# Designing an antibody Fv against L antigen family member 3

The target is L antigen family member 3 from Cercopithecidae, the Old World monkeys; the sequence used may be one domain of it. The human protein belongs to the KEOPS complex, which helps modify tRNA. The binder is an antibody Fv with a heavy chain (HC) and a light chain (LC). Everything below is in silico: structures and outcomes alike were predicted, with outcomes drawn from a model's scoring of the interface, and nothing was measured.

Target sequence: MRDADADAGGGADGGAGTLSVPFPTPLEAEIAHGSLVPDAEPHQRVVGKDLTVSGRILAIRWKAEDCRLLRISVINFLDHLSLVVRTMQRFGPPVSR

Starting design, HC then LC: VH: QVQLVQSGGGLVKPGGSLRLSCAASGFTFSRYPMSWIRQAPGKGLEWVSDINPAGTKIEYADFVKGRLTISRDNVKNSMYLHMNSLRVEDTAVYYCARINFQLNVWGQGTLVTVSA VL: EIVMTQSPGTLSLSPGETATLSCRASQMDPLGVSAWYQQRRGQAPRLLIYGESYRHTDTPDRFRGSGSGTDFILTISRLEPEDFAVYYCQYITTSSMTFGQGTKLEIK

Predicted structure:
Amino acid sequence: MRDADADAGGGADGGAGTLSVPFPTPLEAEIAHGSLVPDAEPHQRVVGKDLTVSGRILAIRWKAEDCRLLRISVINFLDHLSLVVRTMQRFGPPVSR
Amino acid sequence: QVQLVQSGGGLVKPGGSLRLSCAASGFTFSRYPMSWIRQAPGKGLEWVSDINPAGTKIEYADFVKGRLTISRDNVKNSMYLHMNSLRVEDTAVYYCARINFQLNVWGQGTLVTVSA
Amino acid sequence: EIVMTQSPGTLSLSPGETATLSCRASQMDPLGVSAWYQQRRGQAPRLLIYGESYRHTDTPDRFRGSGSGTDFILTISRLEPEDFAVYYCQYITTSSMTFGQGTKLEIK
Repeated sequence: MRDADADAGGGADGGAGTLSVPFPTPLEAEIAHGSLVPDAEPHQRVVGKDLTVSGRILAIRWKAEDCRLLRISVINFLDHLSLVVRTMQRFGPPVSR
Repeated sequence: QVQLVQSGGGLVKPGGSLRLSCAASGFTFSRYPMSWIRQAPGKGLEWVSDINPAGTKIEYADFVKGRLTISRDNVKNSMYLHMNSLRVEDTAVYYCARINFQLNVWGQGTLVTVSA
Repeated sequence: EIVMTQSPGTLSLSPGETATLSCRASQMDPLGVSAWYQQRRGQAPRLLIYGESYRHTDTPDRFRGSGSGTDFILTISRLEPEDFAVYYCQYITTSSMTFGQGTKLEIK
């Protein structure tokens, strides 16, 4: 599993953050996206989080009015990304070559 | 709503065969690994098998010894457990479950009784 | 093979009390992930806690998971009548998916 590129944002004023996570294959990126997107629609949120997949890249965008909530959301996401990486070896698709 | 609905259990003699079915709805089935877990009457949970999203990486518990076979059909959004050479000790409620980090969605369970 | 050992086997408490359930893995796996499940009588299990301490959707905040390495703890504060059930831990690794034998939480 490749290391993630992080573009640290997160200020109090219109704080924003992005993260781009490369995977070995587009299928692995799609599976990670599915594991990290909640099943149900979110209710009211003070932290916006948007996950998209393009090819092998999972991209995350944050937007928040409160920097503490932004920081919590980023840390929480990174912990869950770690769970994806730790479990991908068992449950991910087989990788050719 | 995310749901797993099971079918296919019943009573069978030792040495017999059954196929258990698990139908998924409310989520993109083909993106999730799946698992079978069993529970003998009055006993704890015992992992049986899991299968990756593509159906190409499969793991079995040691007690299976080639008698039980997991498969999935991503077109029909269904997973199966093909059970052969059944023994009395295979009597249990069999659960299917979706894996998202852990077993986060469970089917209702299907009773398999192996009795002479 | 990793063996998961839960203690106690049975825990008898009254509503309003705090339950502490323990689970130990026989081997450490650096990629291992722990979980806790609740099974009420006559029902399928449901996920409560994953990744040591994260609550699954709809898990009340009185359920708290903790632990590291090979030792995992489930704490249930302010016990409600519906919390009297059997609890299973699980340790998921690249080579193992084993459950503990269960802890029965029963009303005193």

Numbering runs sequentially along each chain.

## The site and the starting interface

The site combines helical surface with a neighboring loop. It offers greasy residues (Ile31, Leu83, Val84, Phe91), acids (Glu30, Asp39, Asp79) and bases (Arg86, Arg90).

In the starting model, HC Arg31 and HC Asp50 formed salt bridges with target Glu30 and Arg90, and HC Arg98 formed one with target Asp39. HC Phe101, in CDR-H3, sat against target Ser35, His80, Leu83 and Val84. The light chain covered the helix from target Asp79 to Phe91, largely through tyrosines 50 and 54 and CDR-L3.

## Trial 1: HC Y32H and LC Y50W

This trial made two swaps, HC Y32H in CDR-H1 and LC Y50W in the framework beside CDR-L2. Predicted affinity fell sharply, and the working design stayed as it was. HC Tyr32 had hydrogen-bonded to the backbone of target Gly34, while LC Tyr50 had hydrogen-bonded to target His80 and rested on Leu83. The model could not place the variant reliably, so its contacts explain nothing. Tryptophan's extra bulk may have been hard to fit, but the swaps were not separated.

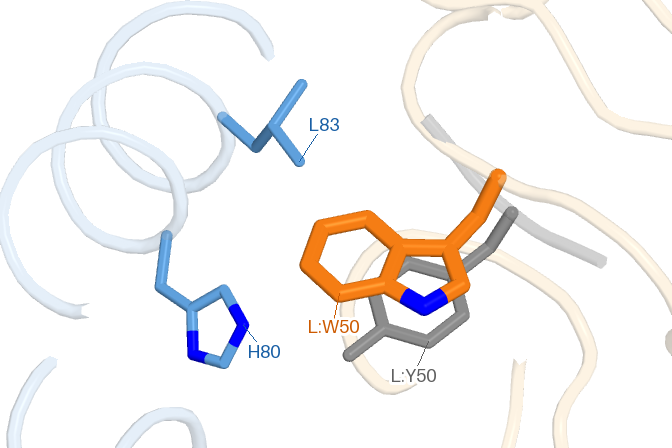
LC Y50W beside target His80 and Leu83, with the old side chain gray, the new one orange and target residues blue. The close-ups each come from a single predicted structure, whose polar contacts are dashed; only those that persist from model to model count as bonds in the text.

## Trial 2: HC R31G, HC P33A, HC D50G and LC Y54H

Four swaps came together: HC R31G, P33A and D50G, with LC Y54H. The set was predicted to impair binding badly and was dropped. HC Arg31 and Asp50 had supplied salt bridges to target Glu30 and Arg90, HC Pro33 had touched Phe91, and LC Tyr54 had hydrogen-bonded to Asp79. No trustworthy pose came back. Glycine has no side chain to carry a charge, so losing both salt bridges is a plausible cause, though not an isolated one.

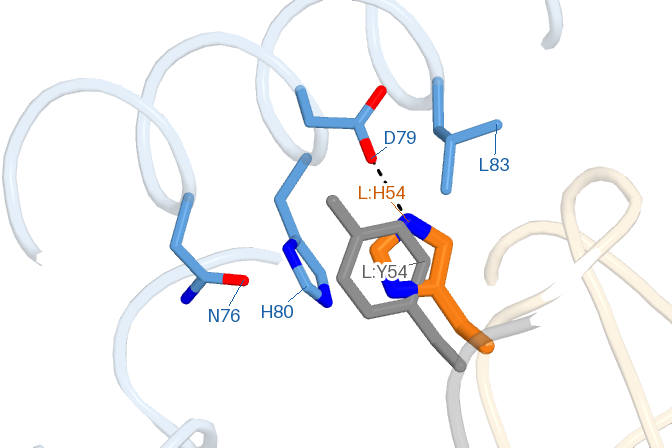
LC Y54H near target Asn76, Asp79, His80 and Leu83.

## Trial 3: HC N52Q, HC T56S, LC Y50W and LC Y54F

This trial joined HC N52Q and T56S, both in CDR-H2, to LC Y50W and Y54F. Predicted affinity decreased by a large margin, so none was kept. HC Asn52 had hydrogen-bonded to the backbone of target Gly92, and HC Thr56 had touched Pro94. Phenylalanine at LC 54 lacks the hydroxyl with which tyrosine could bond to target Asp79, which may have contributed. With the variant's placement uncertain, the result cannot be pinned on any one swap.

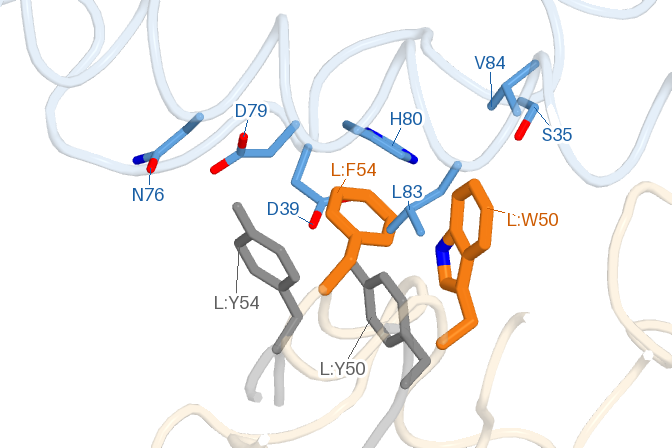
LC Y50W and Y54F near target Asp79, His80, Leu83 and neighboring residues.

## Trial 4: HC K57E

HC K57E, in CDR-H2, was tested alone. It was predicted to impair binding severely, and lysine stayed. HC Lys57 had used its side chain to hydrogen-bond to the backbone of target Gln89 and Arg90, and had also lain against Arg90. The swap reversed the charge, yet glutamate beside an arginine might have looked favorable. Without a dependable pose, the contacts do not explain the loss.

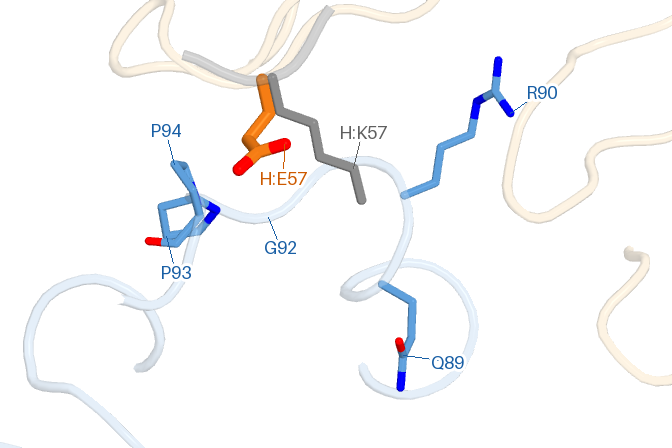
HC K57E, laid onto the earlier design's pose, near target Gln89, Arg90, Gly92, Pro93 and Pro94.

## Trial 5: LC Y54R

LC Y54R was a single swap in CDR-L2. Predicted affinity fell plainly, and tyrosine was retained. Around the swap, the contacts looked richer: LC Arg54 formed a salt bridge with target Asp79, hydrogen-bonded to Asn76 and still lay against His80. Meanwhile the heavy chain lost contacts with target Asp39, Gly34 and Ile31. The new bonds evidently did not compensate in the model, but the contacts do not show why.

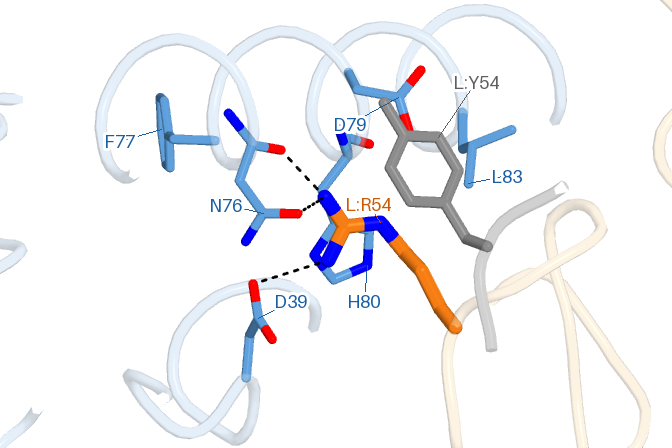
LC Y54R near target Asn76, Asp79, His80 and neighboring residues.

## Trial 6: HC R31L

HC R31L, in CDR-H1, was also tried alone. Predicted affinity rose, and Leu31 joined the working design. The salt bridge to target Glu30 disappeared; in its place, HC Leu31 nestled against Glu30 and Ile31. Contacts from HC Glu59 to Arg90 and from LC Ile92 to Phe91 were lost. A likely reason for the gain is that a greasy side chain suits target Ile31 better than a charged one.

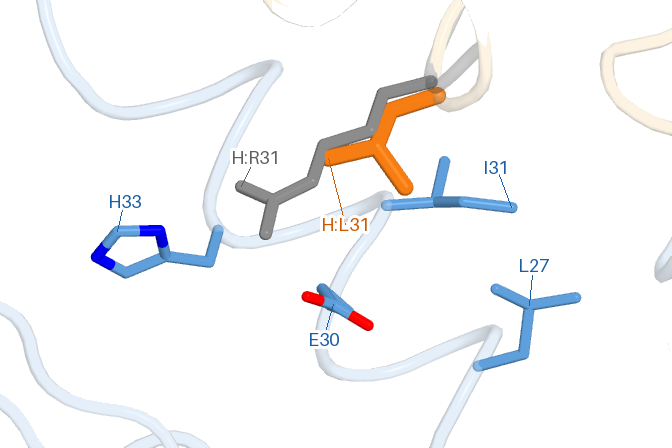
HC R31L near target Leu27, Glu30, Ile31 and His33.

## Trial 7: HC F101H

HC F101H changed one CDR-H3 residue. Binding was predicted to be greatly impaired, so Phe101 remained. It had filled the space among target Ser35, His80, Leu83 and Val84. Histidine is aromatic too, so a ring alone was apparently not enough. The model gave no reliable position for the variant, leaving the cause open.

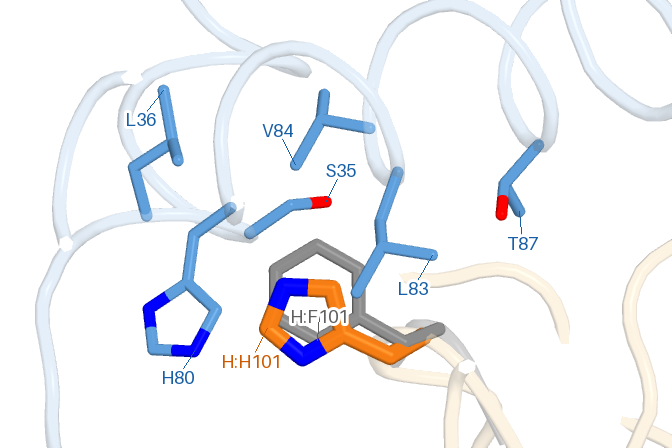
HC F101H near target Ser35, His80, Leu83, Val84 and neighboring residues.

## Trial 8: HC Y32F and HC N100K

This trial paired HC Y32F with HC N100K, from CDR-H1 and CDR-H3. Together they were predicted to improve binding, and both were carried forward. HC Phe32 gave up a hydrogen bond to the backbone of target Gly34 but rested against that residue. HC Asn100 had bonded to Ser35; HC Lys100 still touched it, reached the backbone of Val37 and formed a salt bridge with Asp39. That charge pairing may underlie the gain, though the two swaps were not tested apart.

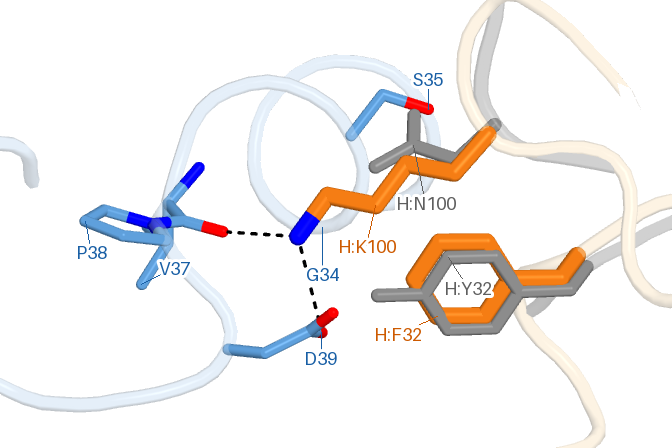
HC Y32F and N100K near target Gly34, Ser35, Val37, Pro38 and Asp39.

## Trial 9: HC P53I, LC H56D, LC I92Q and LC T94G

Four swaps were combined: HC P53I with LC H56D, I92Q and T94G. Predicted affinity increased, and all four entered the working design. HC Ile53 kept contact with target Ile31 and added Pro94. LC Gln92 hydrogen-bonded to Arg90, where isoleucine had made only glancing contact. LC Gly94 lost a backbone hydrogen bond to Arg90, and LC 56 had no steady contact before or after. Polar glutamine plausibly suits Arg90 better than isoleucine, but credit belongs to the group.

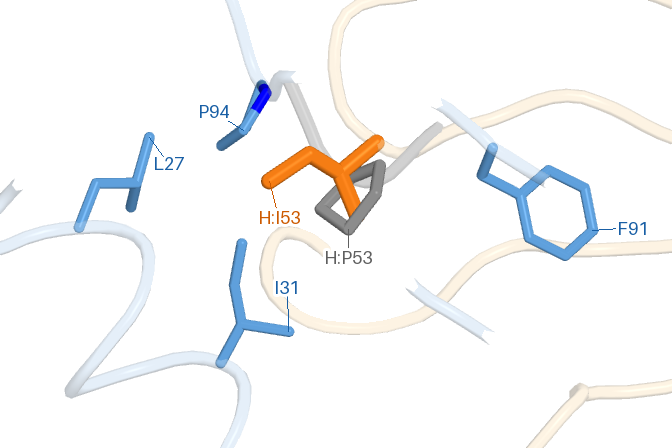
HC P53I near target Leu27, Ile31, Phe91 and Pro94.

## Trial 10: HC K100D, LC G32S, LC Q92M and LC G94T

This trial made the swaps HC K100D and LC G32S, Q92M and G94T. Predicted affinity dropped heavily, and the working design was unchanged. HC Asp100 held no steady target contact, whereas Lys100 had paired with target Asp39. LC Ser32 kept its backbone bond to Arg86, and LC Met92 touched Arg90 and Phe91 without glutamine's hydrogen bond. The whole pose shifted, costing HC Leu31 its contacts. Repulsion between two aspartates is a reasonable suspicion, not an isolated cause.

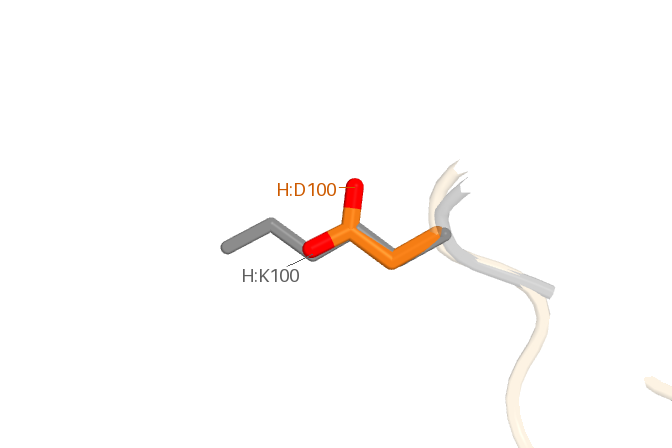
HC K100D, with the old binder laid onto the new pose and no target residue close enough to be drawn.

## Trial 11: HC F32T, LC G94P, LC S95Y and LC M97I

Here HC F32T accompanied three CDR-L3 swaps, LC G94P, S95Y and M97I. The combination was predicted to impair binding strongly and was rejected. LC Pro94 gained contact with target Gln89 and a backbone hydrogen bond to Arg90, and LC Ile97 settled against Arg90. On the heavy chain, Thr32 lost Gly34, Leu31 lost Ile31 and Asn52 lost Phe91. Threonine, smaller than phenylalanine, may have left that edge poorly filled.

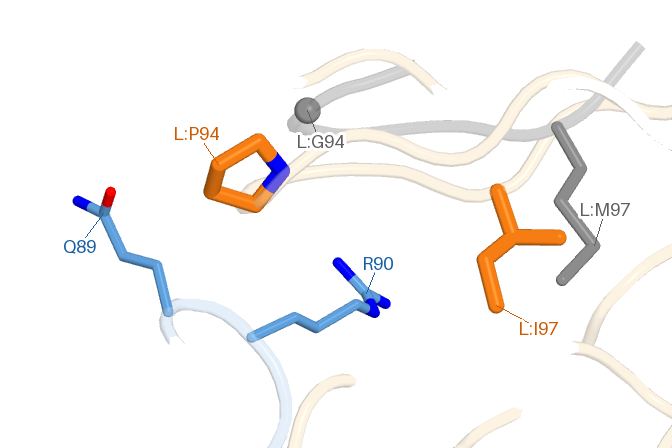
LC G94P and M97I near target Gln89 and Arg90.

## Trial 12: HC F32L, HC I51V, HC F101L and LC S96R

The swaps were HC F32L, I51V and F101L, plus LC S96R. Predicted affinity fell, and all four were discarded. HC Leu101 kept target Leu83 and Val84 but lost Ser35 and His80. HC Leu32 only grazed Ser35, HC Val51 behaved much like isoleucine, and LC Arg96 found no steady partner. Leucine's lack of an aromatic ring may explain the thinner contacts at HC 32 and 101, though the swaps were tested only together.

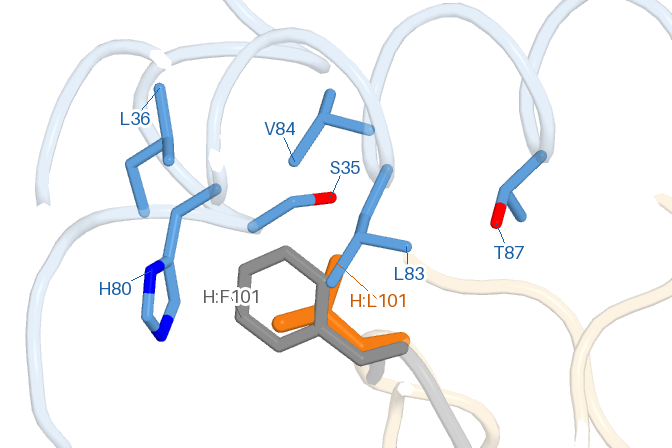
HC F101L near target Ser35, His80, Leu83, Val84 and neighboring residues.

## Trial 13: HC F32P, LC Y50M, LC S95V and LC S96D

This trial combined HC F32P with LC Y50M, S95V and S96D. The prediction was much weaker binding, so the working design stood. LC Met50 barely met target His80 and Leu83, where tyrosine had bonded and packed. HC Pro32 lost Gly34, while LC Asp96 gained a backbone hydrogen bond to Arg90. Methionine cannot replace tyrosine's hydroxyl, a probable contributor among four changes.

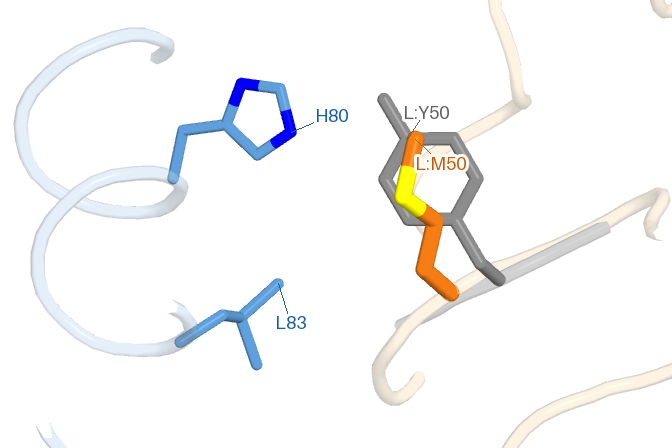
LC Y50M near target His80 and Leu83.

## Trial 14: HC L31K, HC P33A, HC I99H and HC F101L

All four swaps lay on the heavy chain: L31K, P33A, I99H and F101L. Predicted affinity declined, and none was adopted. HC Lys31 made a salt bridge with target Glu30 and a hydrogen bond to His33, but lost Ile31. HC Ala33 and His99 still touched Phe91, and HC Leu101 gave up His80. Trading a greasy contact for a charged one at HC 31 may have cost more than it returned, but the group hides each share.

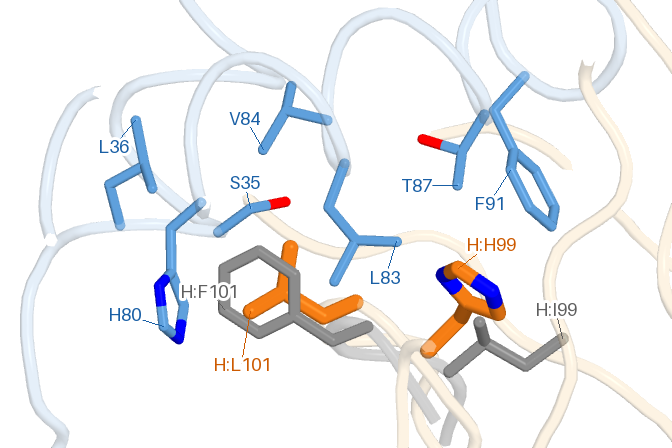
HC I99H and F101L near target Ser35, His80, Leu83, Val84, Phe91 and neighboring residues.

## Trial 15: HC F101D, LC Y54F, LC T93L and LC S96P

HC F101D was joined by LC Y54F, T93L and S96P. Predicted affinity was essentially unchanged, and the working design was kept. HC Asp101 exchanged its broad greasy contact for a hydrogen bond to target His80. LC Phe54 lost its bond to Asp79 but gained Leu83, and LC Leu93 kept its backbone bond to Arg90. Gains and losses may have balanced; the contacts do not show how.

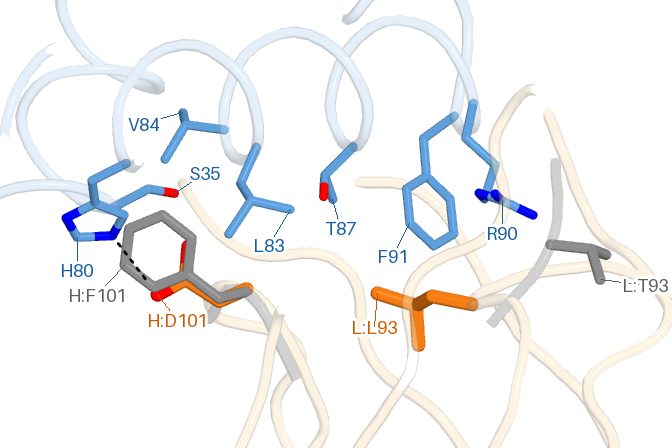
HC F101D and LC T93L near target His80, Leu83, Arg90, Phe91 and neighboring residues.

## Trial 16: HC F32Y, HC P33I, HC D50N and HC F101I

Four heavy-chain swaps were made: F32Y, P33I, D50N and F101I. They were predicted to impair binding severely, and the working design held. HC Tyr32 regained its bond to the backbone of target Gly34, and HC Ile33 still touched Phe91. HC Asn50 lost the salt bridge to Arg90, and HC Ile101 lost Ser35 and His80. Asparagine is uncharged, so the missing salt bridge is a plausible cause among several.

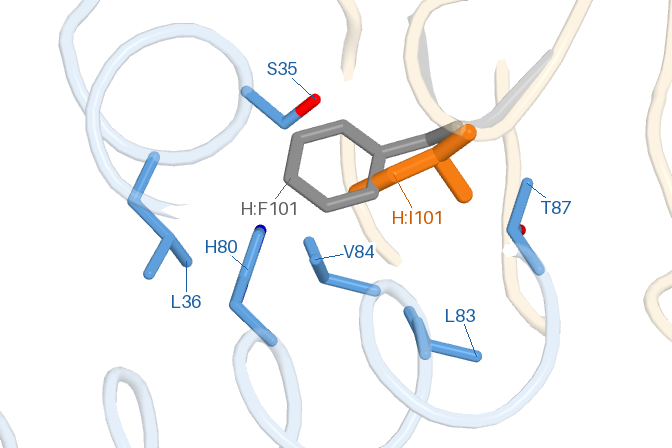
HC F101I near target Ser35, His80, Leu83, Val84 and neighboring residues.

## Trial 17: HC P33K, HC K100R, LC Y50G and LC G51I

The swaps were HC P33K and K100R with LC Y50G and G51I. Predicted affinity fell steeply, and none was taken up. HC Arg100 kept the positive charge that had faced target Asp39, while LC Gly50 removed the side chain that had met His80 and Leu83. That missing tyrosine may have mattered, but without a reliable pose the four effects cannot be divided.

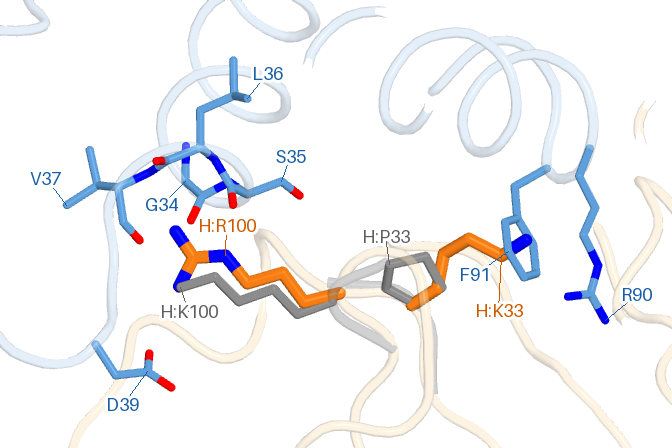
HC P33K and K100R, laid onto the earlier design's pose, near target Ser35, Val37, Asp39, Arg90, Phe91 and neighboring residues.

## The best design

The best design was the one reached in trial 9, carrying HC R31L, Y32F, P53I and N100K with LC H56D, I92Q and T94G. Its predicted affinity was far above that of the start.

Final design, HC then LC: VH: QVQLVQSGGGLVKPGGSLRLSCAASGFTFSLFPMSWIRQAPGKGLEWVSDINIAGTKIEYADFVKGRLTISRDNVKNSMYLHMNSLRVEDTAVYYCARIKFQLNVWGQGTLVTVSA VL: EIVMTQSPGTLSLSPGETATLSCRASQMDPLGVSAWYQQRRGQAPRLLIYGESYRDTDTPDRFRGSGSGTDFILTISRLEPEDFAVYYCQYQTGSSMTFGQGTKLEIK

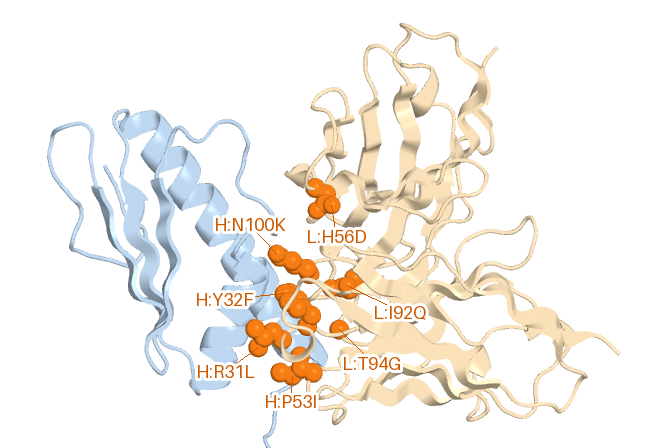
The whole final complex, with the target pale blue, the binder pale orange and the side chains that differ from the start as orange spheres.

## What this target wants from a binder

The predictions favor a greasy side chain at HC 31, facing target Ile31. Leucine won there alone, while lysine and glycine appeared only in losing groups. At HC 32, phenylalanine was the residue kept, though it arrived with N100K. At HC 100, lysine suits target Asp39; aspartate is best avoided, and arginine remains unresolved.

HC Lys57 should stay, since glutamate alone was heavily penalized. HC Asp50 appears worth keeping for its salt bridge to target Arg90, as both groups that removed it lost badly. Phenylalanine is the safest choice at HC 101: histidine failed alone, and leucine and isoleucine failed in groups. Aspartate came out level in company, so that rule is not absolute.

On the light chain, Tyr50 is favored against target His80 and Leu83, because every group that replaced it did much worse. Tyr54 is favored over arginine, despite arginine's extra bonds to the target; phenylalanine there is less clear. Glutamine at LC 92 suits Arg90, with support only from a group. The broader lesson is that an added salt bridge or hydrogen bond did not guarantee a better prediction: here, fit against the greasy patches seemed to count as well.